Scientist: What is the target, and where does the binder sit?

Colleague: It is large ribosomal subunit protein uL24 from Clostridioides difficile. The site combines its N-terminus with strands, loops and short helical stretches. All structures and binding effects here are predictions, not experimental findings.

Scientist: The target sequence is: MRVKKGDTVVVIAGKDKGKKGSVLKVYPKTSKVLVEGVNVITKHQKPSAMNQQGGIINKEAPIHISNVMPFDPETGKGVRVRYEVKDGNKVRVSAKSGKEL

The starting 92-residue minibinder is: SEIKRRLAKEIKRLMKEAKKIVKKYFVPPKSEEQKFKKELAKELYKYITKNDFVQVWGIILDIKENFDEEETKELYKKATELDNVFKKYFKQ

Predicted starting complex, target first:
């Protein structure tokens, strides 16, 4: 997958365009990712015996992988993924700097 | 080496077949997921045309991971065949 858990990514489209965050989870079958601080939705938690007032809960919702790019700290920008072979293994690298992602 | 040369010939044959298959994805997309599949298919087509084995190998692995096997049976099978030959090729 072009984006992995733990990657730093930049949002390139939609309401959160320009935000940078860590990938919390990937969903390969639906091509979606959960990114820290991105696509935060507001939920109203109803009152319960342990929390009589309830409250407002904010949490991230998944976004499609096409809306993010890996962040390349060498260039300070989101970058496209390229591939290299290192010791017989495929590795992801930045299309701009060649740095392993 | 002769082994690496034979493997490269097989890869080129399989890539030519894959190039035909991916054209089926060059239709106007009706969803965000179809747009993603089209973009990945176009990228694969590009690097096959350039004979860039490394990029082709990376992209076919992305296809295998993100494309549903049942929905994309023909492309998935070809990607699997290519992956097997690429593994041997890059070990040489």
């Amino acid at each position: 997958m072009r984006v992995k858990k733990g990657d730093t990514v930049v949002v390139i489209a939609g309401k959160d365009k320009g935000k940078k965050g860590s990938v919390l989870k990937v969903y390969p079958k639906t091509s979606k990712v959960l990114v820290e601080g991105v696509n935060v939705i507001t939920k109203h938690q109803k009152p319960s015996a342990m929390n009589q007032q309830g409250g407002i809960i904010n949490k991230e919702a998944p976004i499609h992988i096409s809306n993010v790019m890996p962040f390349d700290p060498e260039t300070g920008k989101g970058v496209r993924v390229r591939y290299e072979v290192k010791d017989g293994n495929k590795v992801r690298v930045s299309a701009k700097s060649g740095k392993e992602l | 080496s002769e082994i690496k040369r034979r493997l490269a010939k097989e890869i080129k044959r399989l890539m030519k077949e894959a190039k035909k298959i991916v054209k089926k994805y060059f239709v106007p997309p009706k969803s965000e997921e179809q747009k993603f599949k089209k973009e990945l298919a176009k990228e694969l087509y590009k690097y096959i045309t350039k004979n860039d084995f490394v990029q082709v190998w990376g992209i076919i692995l992305d296809i295998k991971e993100n494309f549903d096997e049942e929905e994309t049976k023909e492309l998935y099978k070809k990607a699997t065949e290519l992956d097997n030959v690429f593994k041997k090729y890059f070990k040489q």

What does the binder swap L61→D/N66→Y do?

Colleague: It is predicted to improve binding. On binder helix 3, D61 replaces packing against target K90 with a salt bridge. Y66 trades a hydrogen bond to target P28's backbone for packing against P28, S31 and I65. Either could help. This becomes the template, the best design so far, on which trials build.

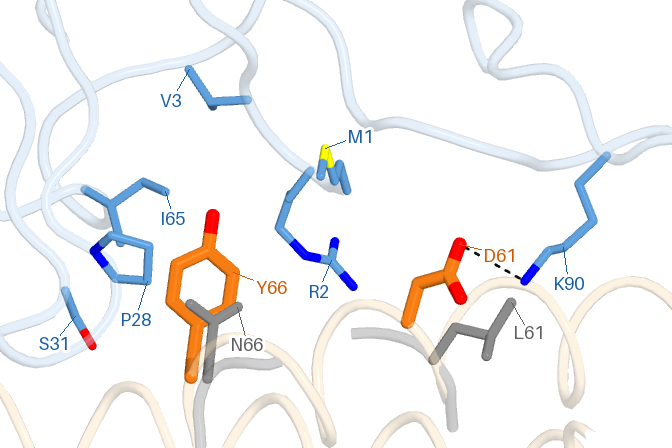
L61→D/N66→Y, with old side chains gray, new ones orange, and target residues, including P28, I65 and K90, blue. Dashes in these pictures mark polar contacts in a single prediction; the text follows the consensus of the predictions, so the two can differ.

Scientist: And K64→R/F90→Y?

Colleague: Predicted binding is essentially unchanged, so the template stays. Position 64 makes no lasting contact, and either ring at 90, on helix 4, rests against target V85.

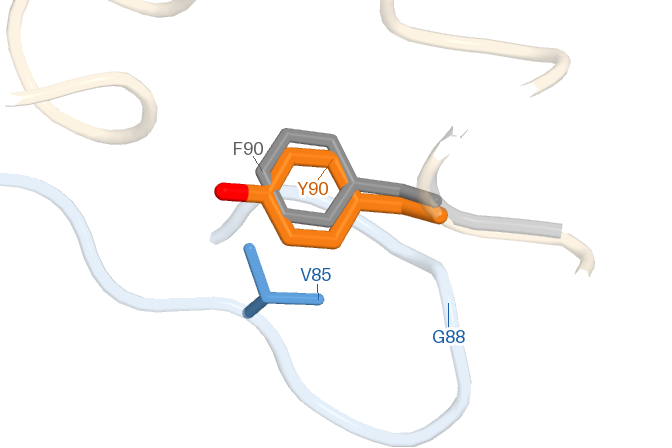
F90→Y beside target V85 and G88.

Scientist: What about E32→D/E33→D/Y66→I/F90→L?

Colleague: The modelled interaction gets much weaker. On helix 2, the shorter D33 keeps its hydrogen bond to target S31 but loses H64. I66 only grazes the target, and L90 leaves target V85. Reduced reach may be the shared problem.

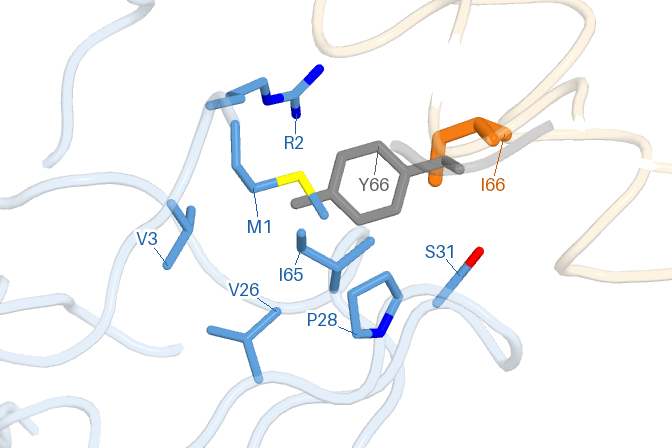
Y66→I near target P28, S31 and I65.

Scientist: How does E33→A/E43→S/Y47→L/W57→Y fare?

Colleague: It is predicted to impair binding severely. The swaps remove groups that bonded to target S31, H64, R2 and R82, and shrink the ring against V85 and K90. No reliable bound arrangement emerges, so new contacts are unknown.

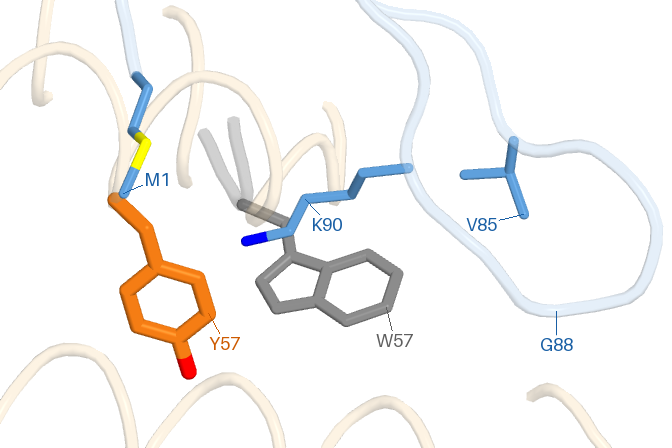
W57→Y, overlaid on the earlier design's pose, near target V85 and K90.

Scientist: And E33→L/F36→T/E43→Q/W57→D?

Colleague: Predicted binding weakens sharply, and the binder's placement is uncertain. L33 lacks glutamate's hydrogen-bonding group, Q43 its charge. Losing the rings of F36, against target S31, H64 and I65, and W57 probably costs packing too.

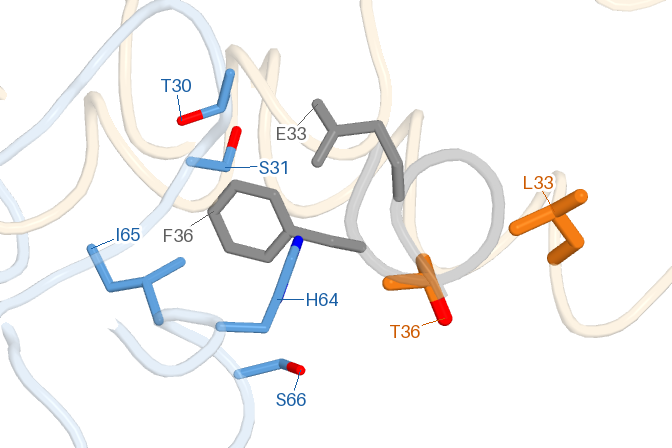
F36→T/E33→L, overlaid on the earlier design's pose, near target S31, H64 and I65.

Scientist: What follows from E33→M/F36→A/I59→T/D62→F?

Colleague: The modelled interaction is far weaker, again without a dependable placement. D62 paired with target R2 and hydrogen-bonded to Y83, which a phenylalanine side chain cannot do. The swaps facing target H64 may share the blame.

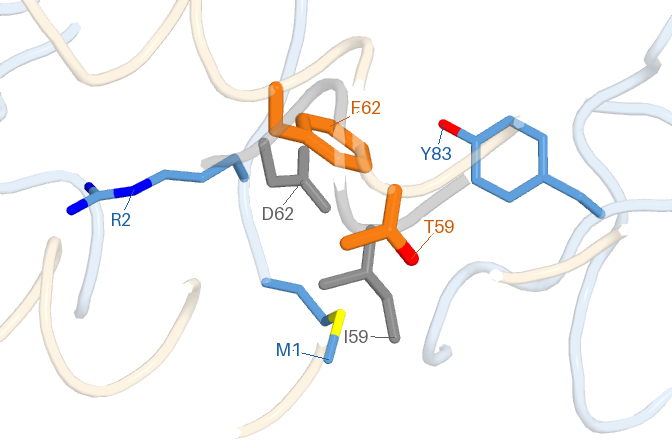
D62→F/I59→T near target M1, R2 and Y83.

Scientist: And E32→A/E33→K/E43→K/V54→I?

Colleague: This is predicted to weaken binding greatly. K33 leaves target S31 and H64 for K29's backbone, and K43 loses the salt bridge to target R2. A32 and I54 keep their partners, so the charge reversals are likelier causes.

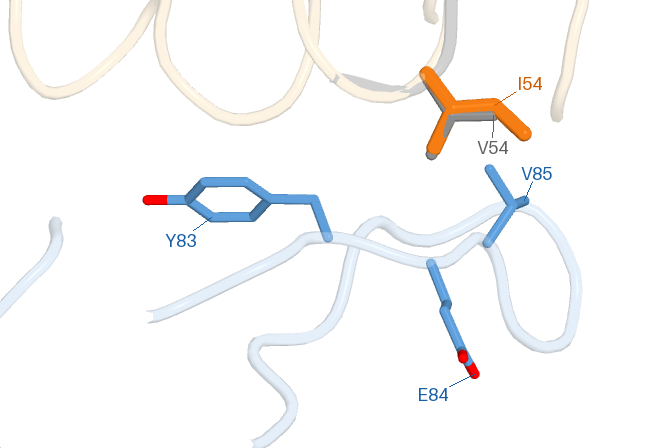
V54→I beside target Y83, E84 and V85.

Scientist: What does Q55→N/K64→R/Y66→F/F86→I do?

Colleague: It is predicted to strengthen binding, and becomes the template. Without the hydroxyl, F66 adds target V26 to its packing, plausibly suiting this largely nonpolar patch. N55 loses packing against target Y83 but still hydrogen-bonds to its backbone. R64 and I86 lack persistent contacts, though no swap's effect is isolated.

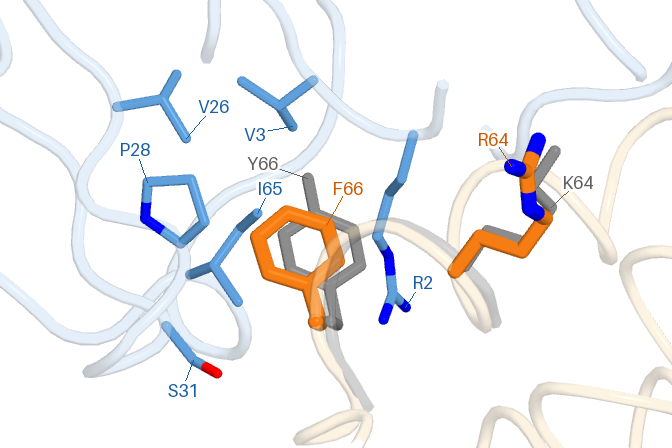
Y66→F/K64→R with target V26, P28, S31 and I65.

Scientist: How about I59→V/K88→E?

Colleague: The modelled interaction holds level, and the template stays. Either residue at 59 just brushes target Y83, while 88 has no stable target partner.

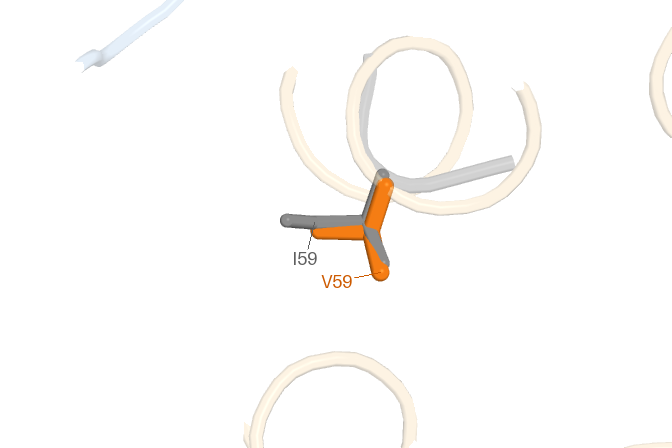
I59→V, with no target residue close enough to draw.

Scientist: And F36→E/E65→D?

Colleague: That is predicted to impair binding heavily. F36 lay against target R2, S31, H64 and I65; E36 retains only S31, and binder E32 and E33 lose their contacts too. The ring may brace that stretch. However, the shorter D65 also loses target M1 and scarcely reaches P28.

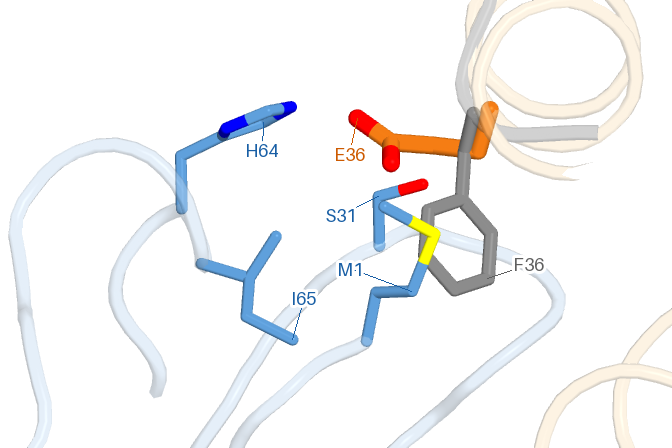
F36→E near target S31, H64 and I65, with the old binder overlaid on the new pose.

Scientist: What about E33→S/G58→W/E65→F/F66→W?

Colleague: The modelled interaction gets much weaker. W58 and F65 touch more target residues, but S33 loses target H64, and hydrogen bonds from N55 to target Y83 and W57's backbone to target K90 disappear. Added bulk may disturb the fit.

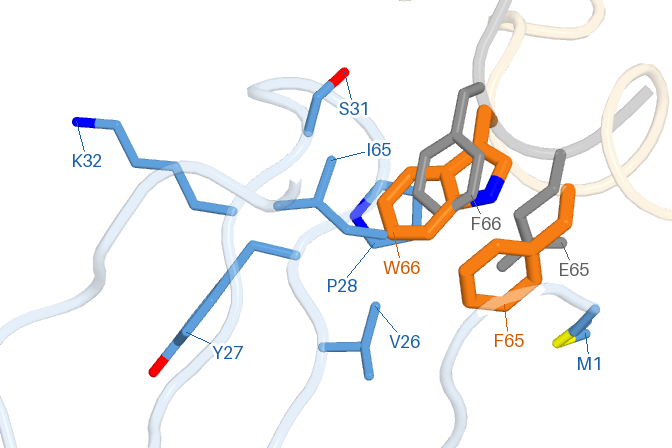
F66→W/E65→F near target M1, V26, P28 and I65.

Scientist: And E39→T/E43→D/K46→R/F90→Y?

Colleague: Predicted binding is about the same, so nothing carries forward. T39 gives up a salt bridge to target R2. In this comparison, either acid at 43 pairs with target R80, and 46 keeps a positive charge near it. Y90 still meets target V85.

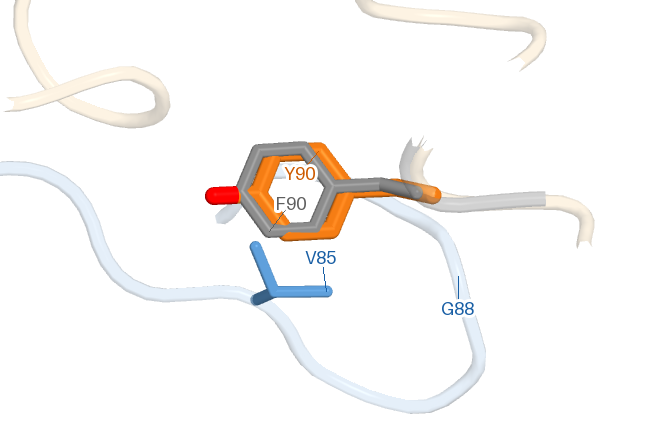
F90→Y with target V85 and G88.

Scientist: How does F36→V/V54→I/N55→Y/E65→V fare?

Colleague: It is predicted to weaken binding substantially. The small V36 only skims target S31 and H64, and E33's hydrogen bonds vanish, again suggesting that F36 supports them. I54 loses target E84, Y55 its hydrogen bond to target Y83, and V65 target M1.

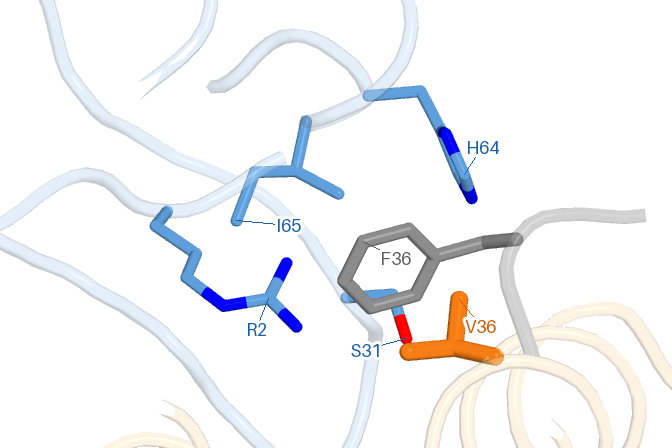
F36→V near target R2, S31, H64 and I65.

Scientist: And E32→N/K46→R/N55→R/E65→D?

Colleague: Predicted binding is greatly impaired. Binder positions 32 and 33 both let go of target H64. R55 forfeits the bond to target Y83's backbone, and D65 keeps target M1 but not P28. These scattered losses may add up.

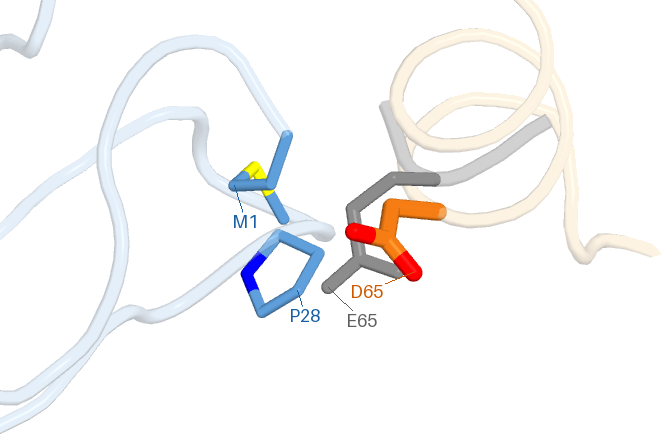
E65→D beside target M1 and P28.

Scientist: What does G58→F/D61→E/F66→Y/D83→E do?

Colleague: The modelled interaction becomes far weaker. E61 retains its salt bridge to target K90, but E83 and W57's backbone lose their links to it. Y66 drops target V26. F58 adds packing against target Y83 and K90, yet may crowd the space glycine left open.

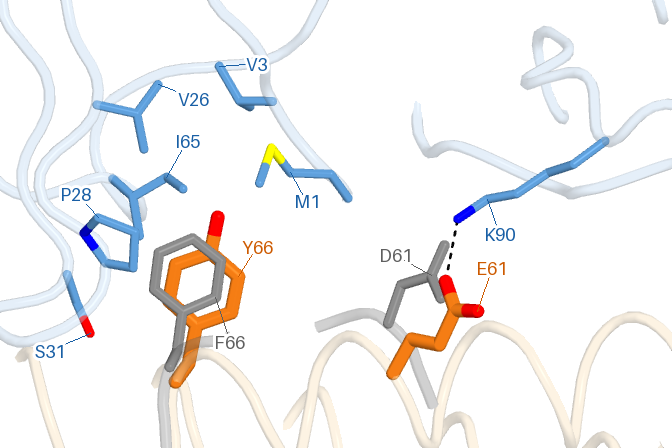
F66→Y/D61→E near target V26, P28, I65 and K90.

Scientist: And T49→N/I59→V/T72→H/F90→Y?

Colleague: The modelled interaction gets stronger, making this the template. The contacts do not readily explain why. N49 and the loop residue H72 have no regular target partners, while V59 and Y90 keep the old contacts and appeared in neutral trials before. Elsewhere, Y47 gains packing against target R82, and W57 loses its backbone bond to target K90.

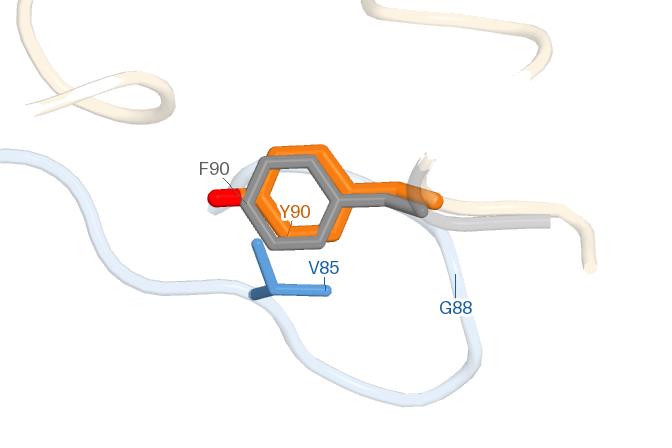
F90→Y next to target V85 and G88.

Scientist: What about E33→I/V59→F/D62→Y/F66→L?

Colleague: It is predicted to impair binding sharply. I33 exchanges hydrogen bonds to target S31 and H64 for packing against T30. L66 keeps only target I65, and Y47 leaves target R82. F59 and Y62 lie against target R2, apparently without compensating.

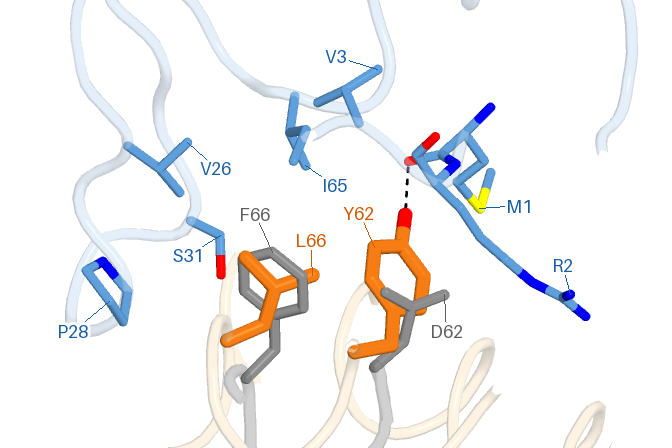
D62→Y/F66→L near target R2, V26, P28 and I65.

Scientist: Which design is best overall?

Colleague: The current template, carrying T49→N/Q55→N/I59→V/L61→D/K64→R/N66→F/T72→H/F86→I/F90→Y. It is predicted to bind far better than the start, with a confidently modelled interface.

Its sequence is: SEIKRRLAKEIKRLMKEAKKIVKKYFVPPKSEEQKFKKELAKELYKYINKNDFVNVWGVIDDIREFFDEEEHKELYKKATELDNVIKKYYKQ

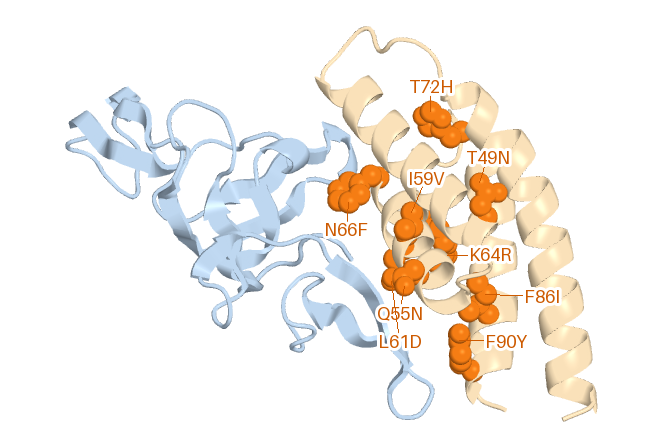
The final complex, with the target pale blue, the binder pale orange, and side chains differing from the start as orange spheres.

Scientist: So what does this target want from a binder?

Colleague: The predictions favor aromatic packing flanked by polar contacts, though every trial combines swaps, so individual roles are inferred. Binder F36 covers target S31, H64 and I65, beside E33, which is long enough to hydrogen-bond to both S31 and H64. Binder F66 fits target V26, P28 and I65, while D62 and E65 meet the target's N-terminus.

Across the site, they favor binder V54 and N55 along the strand bearing target Y83, W57 and an acidic 61 against target K90, Y47 at target R82, and a ring at 90 against target V85. They argue against shrinking the rings at 36, 57 or 66, replacing E33, putting lysine at 43, or adding bulk at 55, 58 or 62.